Client: The target is a replicative helicase loader/inhibitor from Neobacillus drentensis, possibly just one domain of it. The binder is an antibody Fv, so there are two chains, VH and VL, each numbered sequentially.
Target sequence: MIKRETFALLTRITVFYDQFEVNQEKVNLWHEVLREYPLTEIQGNLLTFVRNSSYPPKLAELIACDNRMKRVPTWRKPGIQPPS
Starting VH and VL: VH: QVQLTESGPGLVAPSQSLSITCTVSGFSLTDYPIHWVRQPPGKGLEWLVVIFEEDYSVYNSALKSRLSISKDNSKSQVFLKMNSLQTDDTAMYYCARGYTILYWGQGTTLTVSS VL: DIELTQSPATLSVTPGDSVSLSCRASQSVARNLHWYQQKSHESPRLLIKYASRSVSGIPSRFSGSGSGTDFTLSINSVETEDFGMYFCQQSLTMENTFGGGTKLEIK
Where does the starting design sit?

Consultant: It sits on two helices and the loop between them. The first helix offers K3, R4, F7 and T14; the loop offers D18, E21 and V22; the second helix offers Q24 and V27. So the site has a basic end (K3, R4), a greasy middle (F7, V27) and an acidic patch (D18, E21). VH covers the basic end and the middle, while VL covers the loop. Every structure and every outcome we discuss is computed, not measured in a laboratory.

Client: Take the mutant VH E54D/Y99H with VL N96I. In CDR-H2, E54 forms a salt bridge with R4 and rests on I2 and R4. In CDR-H3, Y99 lies across K3, R4, F7, Q24 and V27. N96, in CDR-L3, has no lasting target contact. What happens?

Consultant: The predicted effect is positive, and this becomes the best design so far. D54 keeps the salt bridge with R4. H99 gives up R4 but stays against K3, F7, Q24 and V27, and it adds side-chain and backbone H-bonds to Q24. I96 still touches nothing. The polar match between H99 and Q24 may help, but the three edits come together, so none can be credited alone.

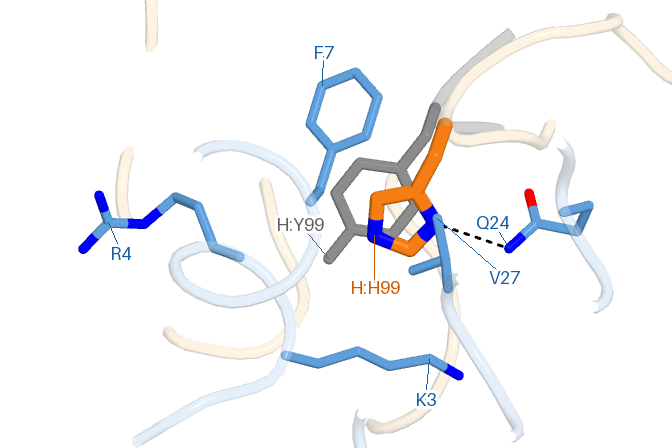
VH Y99H with target residues K3, R4, F7, Q24 and V27; the old side chain is gray, the new one orange and the target blue. The close-ups each come from a single predicted structure, whose polar contacts are dashed; the text counts only contacts that most of the models share.

Client: Next, VH D31L alone. D31 is in CDR-H1, and its backbone H-bonds to K3.

Consultant: This edit is computed to be unfavorable, so the best design so far stays as it was. The backbone H-bond to K3 survives, since it doesn't depend on the side chain. What goes is a negative charge near a lysine, and CDR-H1 has no other; that is a plausible reason.

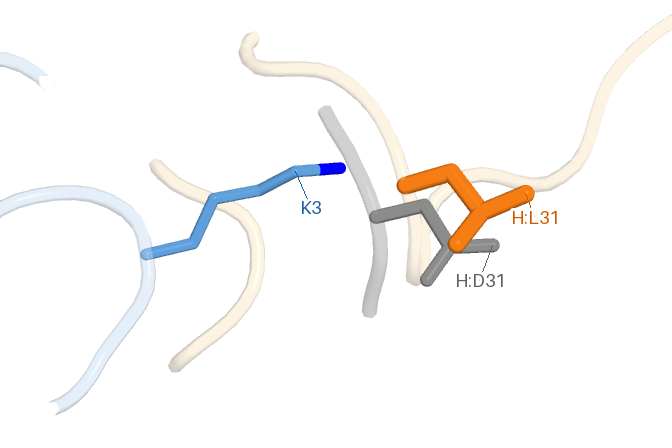
VH D31L beside target residue K3.

Client: What about VH Y32D with VL A30L/L92F? Y32, in CDR-H1, rests on Q24 and H-bonds to N28. A30, in CDR-L1, only grazes T14, and L92, in CDR-L3, grazes T11 and T14.

Consultant: The predicted effect is positive, and this mutant is now the best design so far. D32 drops Q24 and N28 and forms a salt bridge with K3. L30 reaches over T14 and D18, while F92 touches no more than L92 did. Acid against lysine is a likely contributor, though the larger L30 could matter too.

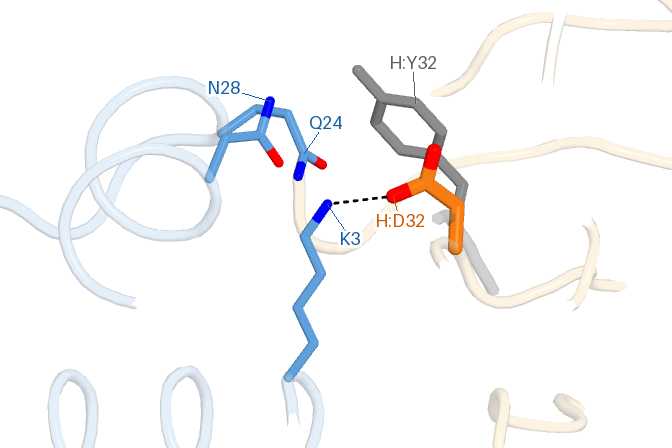
VH Y32D with target residues K3, Q24 and N28.

Client: Now VH H99Y with VL L30A/T93E. H99 has its Q24 H-bonds and its contacts with K3, F7, Q24 and V27; L30 covers T14 and D18; T93, in CDR-L3, touches nothing lasting.

Consultant: It is computed to be unfavorable, and the best design so far is unchanged. Y99 regains R4 but loses the side-chain H-bond to Q24. A30 keeps T14 and lets go of D18, and E93 makes no lasting contact. VH E53 also loses its contacts with R4 and its H-bond to the backbone of K3. The lost Q24 bond may be part of the cause, but the edits can't be separated.

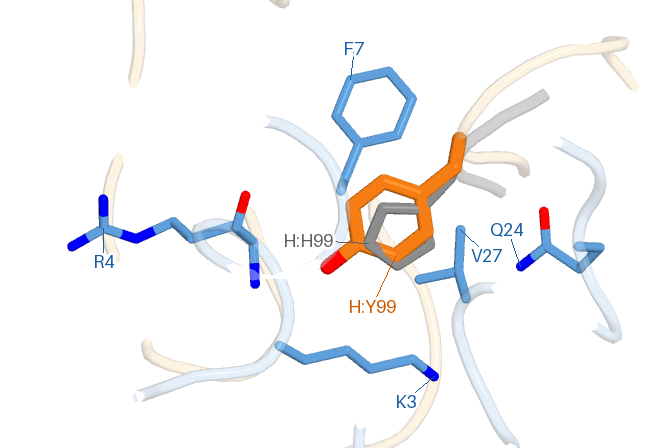
VH H99Y with target residues K3, R4, F7, Q24 and V27.

Client: VH D32N is a single edit. D32 holds the salt bridge with K3, and N is almost the same size.

Consultant: The predicted effect is strongly negative, so D32 stays. N32 has no lasting target contact, although the backbone of D31 H-bonds to K3 again. Because size barely changes, the missing negative charge is the natural suspect.

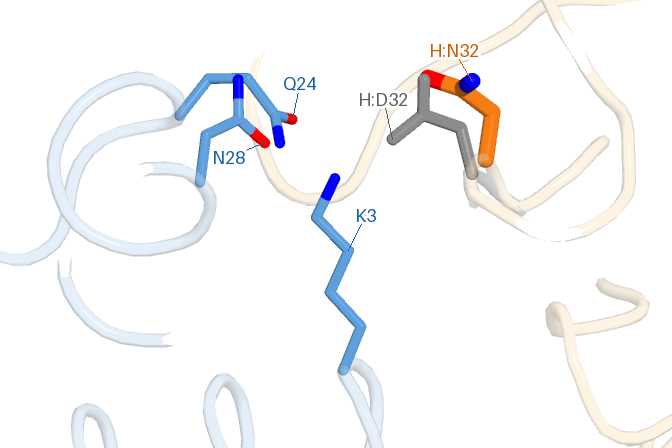
VH D32N with target residues K3, Q24 and N28.

Client: Then VH Y56N with VL L30V/R53N. Y56, in CDR-H2, leans on R4; L30 covers T14 and D18; R53, in CDR-L2, forms a salt bridge with E21.

Consultant: This mutant is computed to be strongly unfavorable, and nothing is carried forward. N56 still meets R4, and V30 still meets T14 and D18. N53 replaces the salt bridge to E21 with an H-bond. Losing that charge pair may contribute, but the contacts alone don't account for so large a drop.

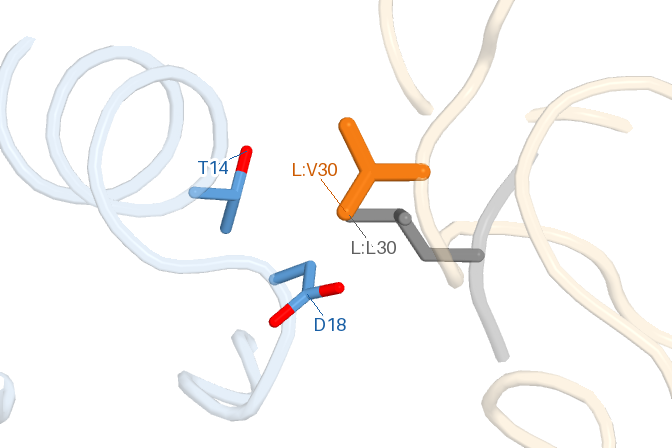
VL L30V with target residues T14 and D18.

Client: VH D32S is another single edit at the residue that pairs with K3.

Consultant: Again the predicted effect is strongly negative, and the best design so far keeps D32. S32 finds no lasting partner, and E53 loses its hold on K3 and R4. As with N32, a neutral side chain can't form the salt bridge.

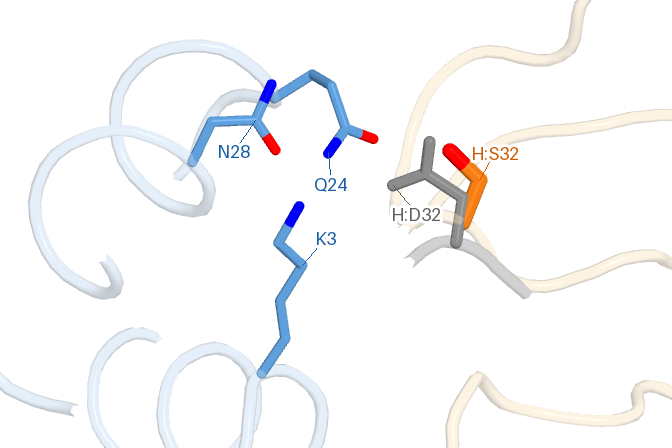
VH D32S with target residues K3, Q24 and N28.

Client: On the light chain, VL N32I. N32 is in CDR-L1 and only grazes V22.

Consultant: Even so, it is computed to be strongly unfavorable, and N32 is retained. The model no longer settles on a trustworthy placement, so there are no new contacts to read. The slight contact of N32 doesn't explain the size of the effect.

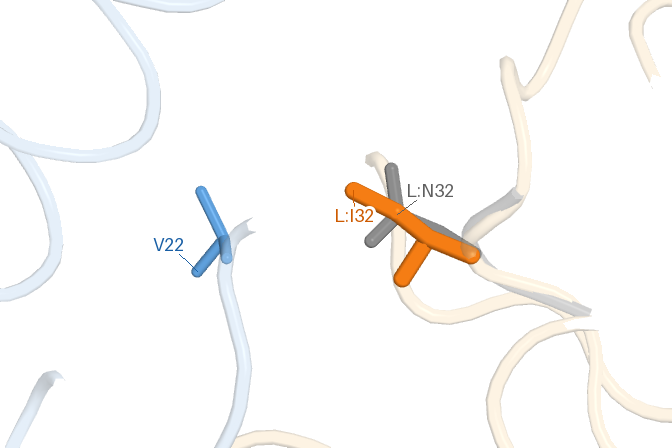
VL N32I, laid onto the earlier design's pose, with target residue V22.

Client: Consider VH D32Y/D54E/T100L. D32 pairs with K3, D54 pairs with R4 and touches I2, and T100, in CDR-H3, rests on N23.

Consultant: The predicted effect is strongly negative, and the best design so far stands. The binding arrangement is too uncertain to assign contacts to Y32, E54 or L100. Loss of the charge at position 32 fits the results for N32 and S32, but the other two edits may matter as well.

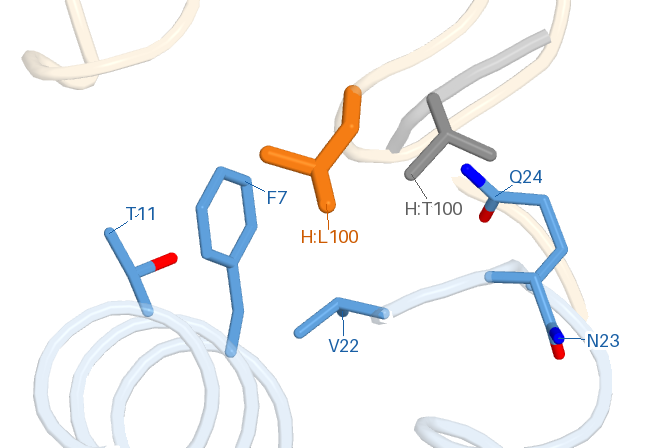
VH T100L with target residues F7, T11, V22, N23 and Q24.

Client: And three edits within CDR-H2, VH F52W/D54W/Y56V? F52 and Y56 both lean on R4, and D54 forms its salt bridge with R4.

Consultant: They are computed to be strongly unfavorable together, so the original loop stays. The prediction gives no dependable position for the new side chains. W54 can't supply the negative charge that D54 offers R4, which is one possible reason among three simultaneous changes.

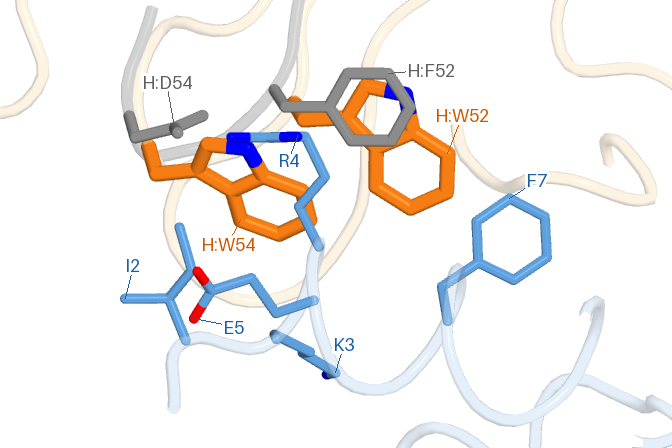
VH F52W and D54W, laid onto the earlier design's pose, with target residues I2, K3, R4, E5 and F7.

Client: Try VH F52I/T100I with VL Y50N. F52 leans on R4, T100 on N23. Y50, in CDR-L2, rests on N23, and its side chain H-bonds to the backbone of Q24.

Consultant: The predicted effect is strongly negative, with no change to the best design so far. Here too the modelled placement can't be relied on, so new contacts can't be described. N50 is much smaller than Y50 and may cover less of the loop, but the share of each edit is unknown.

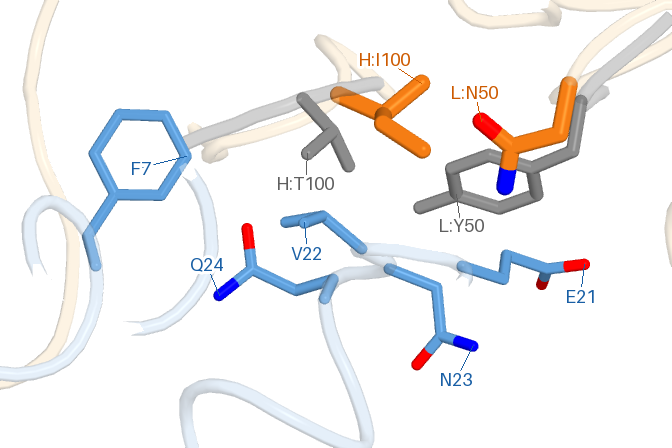
VH T100I and VL Y50N, laid onto the earlier design's pose, with target residues F7, E21, V22, N23 and Q24.

Client: What of VH D54E/H99Y with VL L30A? D54 has R4 and I2, H99 has its Q24 H-bonds, and L30 covers T14 and D18.

Consultant: This is computed to be unfavorable, and the best design so far holds. E54 keeps both the salt bridge with R4 and the contact with I2. Y99 gains R4 but again lacks the side-chain H-bond to Q24, and A30 again loses D18. Either loss could contribute; the mutant doesn't say which.

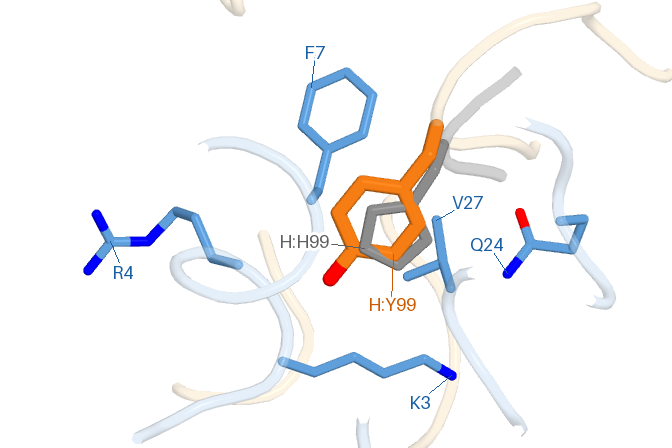
VH H99Y with target residues K3, R4, F7, Q24 and V27.

Client: VL F92I is a single edit in CDR-L3, where F92 just grazes T11 and T14.

Consultant: The predicted effect is neutral, so the edit isn't adopted. I92 grazes T11 only. With so little contact on either side of the change, the exact shape of this greasy residue probably matters little.

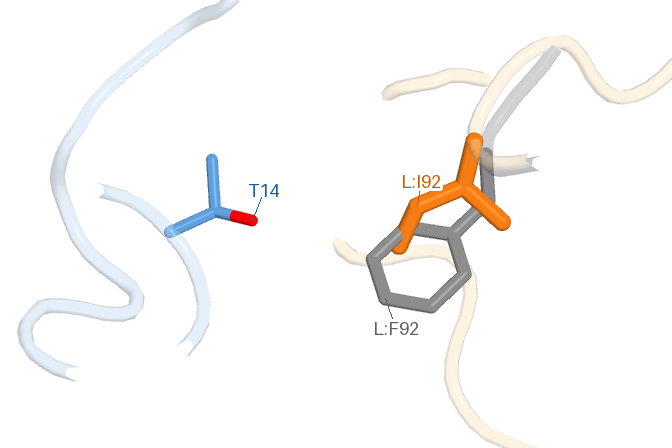
VL F92I with target residue T14.

Client: Now VH D32R/D54F with VL F92R. D32 pairs with K3, D54 with R4, and F92 grazes T11 and T14.

Consultant: It is computed to be strongly unfavorable, and none of it is kept. The model doesn't commit to a reliable arrangement. R32 would place positive charge where D32 meets K3, so repulsion is a reasonable inference, though D54F and F92R could also do harm.

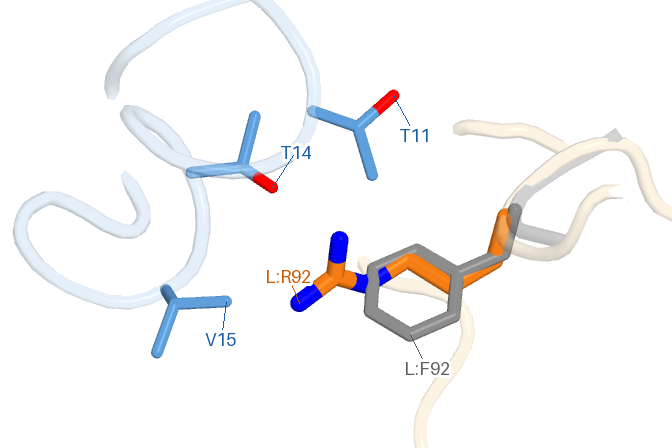
VL F92R, laid onto the earlier design's pose, with target residues T11, T14 and V15.

Client: Next, VH H99Y with VL Y50L/F92K. H99 H-bonds to Q24, Y50 rests on N23 and H-bonds to the backbone of Q24, and F92 has only its faint contacts with T11 and T14.

Consultant: The predicted effect is negative, and the best design so far is untouched. Y99 spreads over K3, R4, F7, Q24 and V27 but has no side-chain H-bond to Q24. L50 only skims E21, V22 and N23, and K92 skims T11. L50 can't replace the H-bond of Y50, which may be part of the loss.

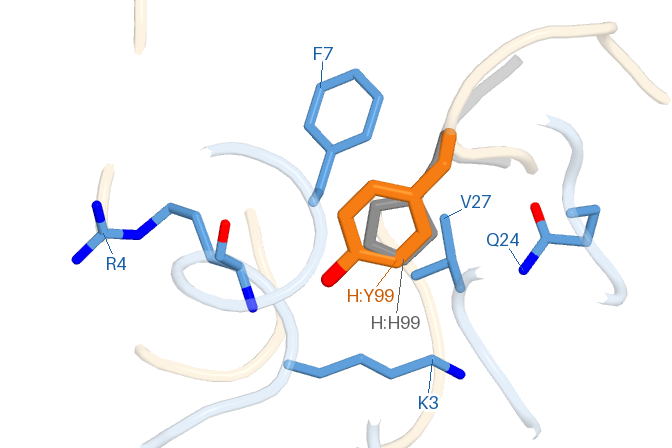
VH H99Y with target residues K3, R4, F7, Q24 and V27.

Client: Let's return to VH D31L, now with D32 as its neighbor. D31 currently does no more than graze K3.

Consultant: This time it is computed to be favorable, and the mutant becomes the best design so far. L31 lies against K3. The same edit is unfavorable when Y32 is next door; a likely difference is that D32 now supplies the negative charge, leaving position 31 free for a greasy contact.

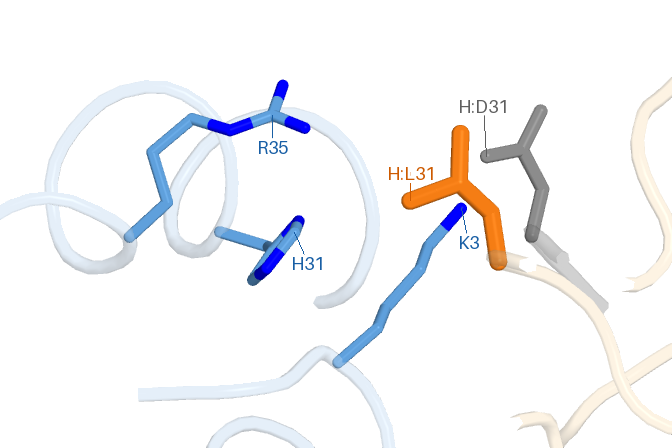
VH D31L with target residues K3, H31 and R35.

Client: And VH Y56D/T100I with VL N32L? Y56 leans on R4, T100 rests on N23 and H-bonds to the backbone of Q24, and N32 grazes V22.

Consultant: The predicted effect is strongly negative, and the best design so far remains. No dependable placement emerges for D56, I100 or L32. I100 can't make the side-chain H-bond of T100, which may contribute, but N32 is also sensitive on its own.

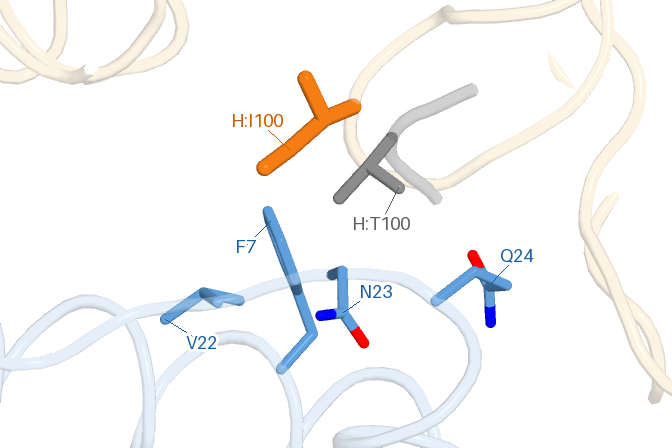
VH T100I with target residues F7, V22, N23 and Q24.

Client: So which design is best overall, and how does it compare with the start?

Consultant: It is the one completed by D31L beside D32. Relative to the start it carries VH D31L/Y32D/E54D/Y99H and VL A30L/L92F/N96I, and the predicted effect of the whole set is strongly positive.
Final VH and VL: VH: QVQLTESGPGLVAPSQSLSITCTVSGFSLTLDPIHWVRQPPGKGLEWLVVIFEDDYSVYNSALKSRLSISKDNSKSQVFLKMNSLQTDDTAMYYCARGHTILYWGQGTTLTVSS VL: DIELTQSPATLSVTPGDSVSLSCRASQSVLRNLHWYQQKSHESPRLLIKYASRSVSGIPSRFSGSGSGTDFTLSINSVETEDFGMYFCQQSFTMEITFGGGTKLEIK

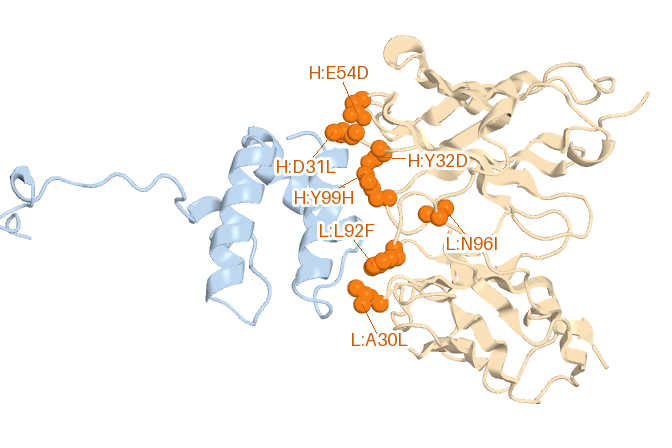
The whole final complex, with the target pale blue, the binder pale orange and the side chains that differ from the start shown as orange spheres.

Client: What does this target want from a binder?

Consultant: First, the predictions favor negative charge at its basic end. VH D32 pairs with K3, and both neutral single replacements, N and S, are strongly unfavorable. VH 54 should stay acidic for R4: D and E both keep that salt bridge, while W and F appear only in mutants that fail badly in the predictions. A greasy L at VH 31 helps once D32 is in place, not before.

Around R4, keep the aromatics F52 and Y56; every mutant that changes them does much worse, though always with other edits. In the middle, H99 looks better than Y for Q24, but Y99 returns only in combinations. Keep T100 small and polar, since L and I fare badly there, again never alone.

On VL, keep N32: I alone is strongly unfavorable, for reasons the contacts don't show. L30 covers T14 and D18, and mutants with A or V there do worse, with the cause unseparated. Y50 for N23 and Q24, and a positive R53 for E21, also look worth keeping, on similarly shared evidence. Position 92 tolerates F or I; R and K occur only in unfavorable mutants.

Above all, avoid removing the acids that face K3 and R4, and avoid judging an edit without its neighbors.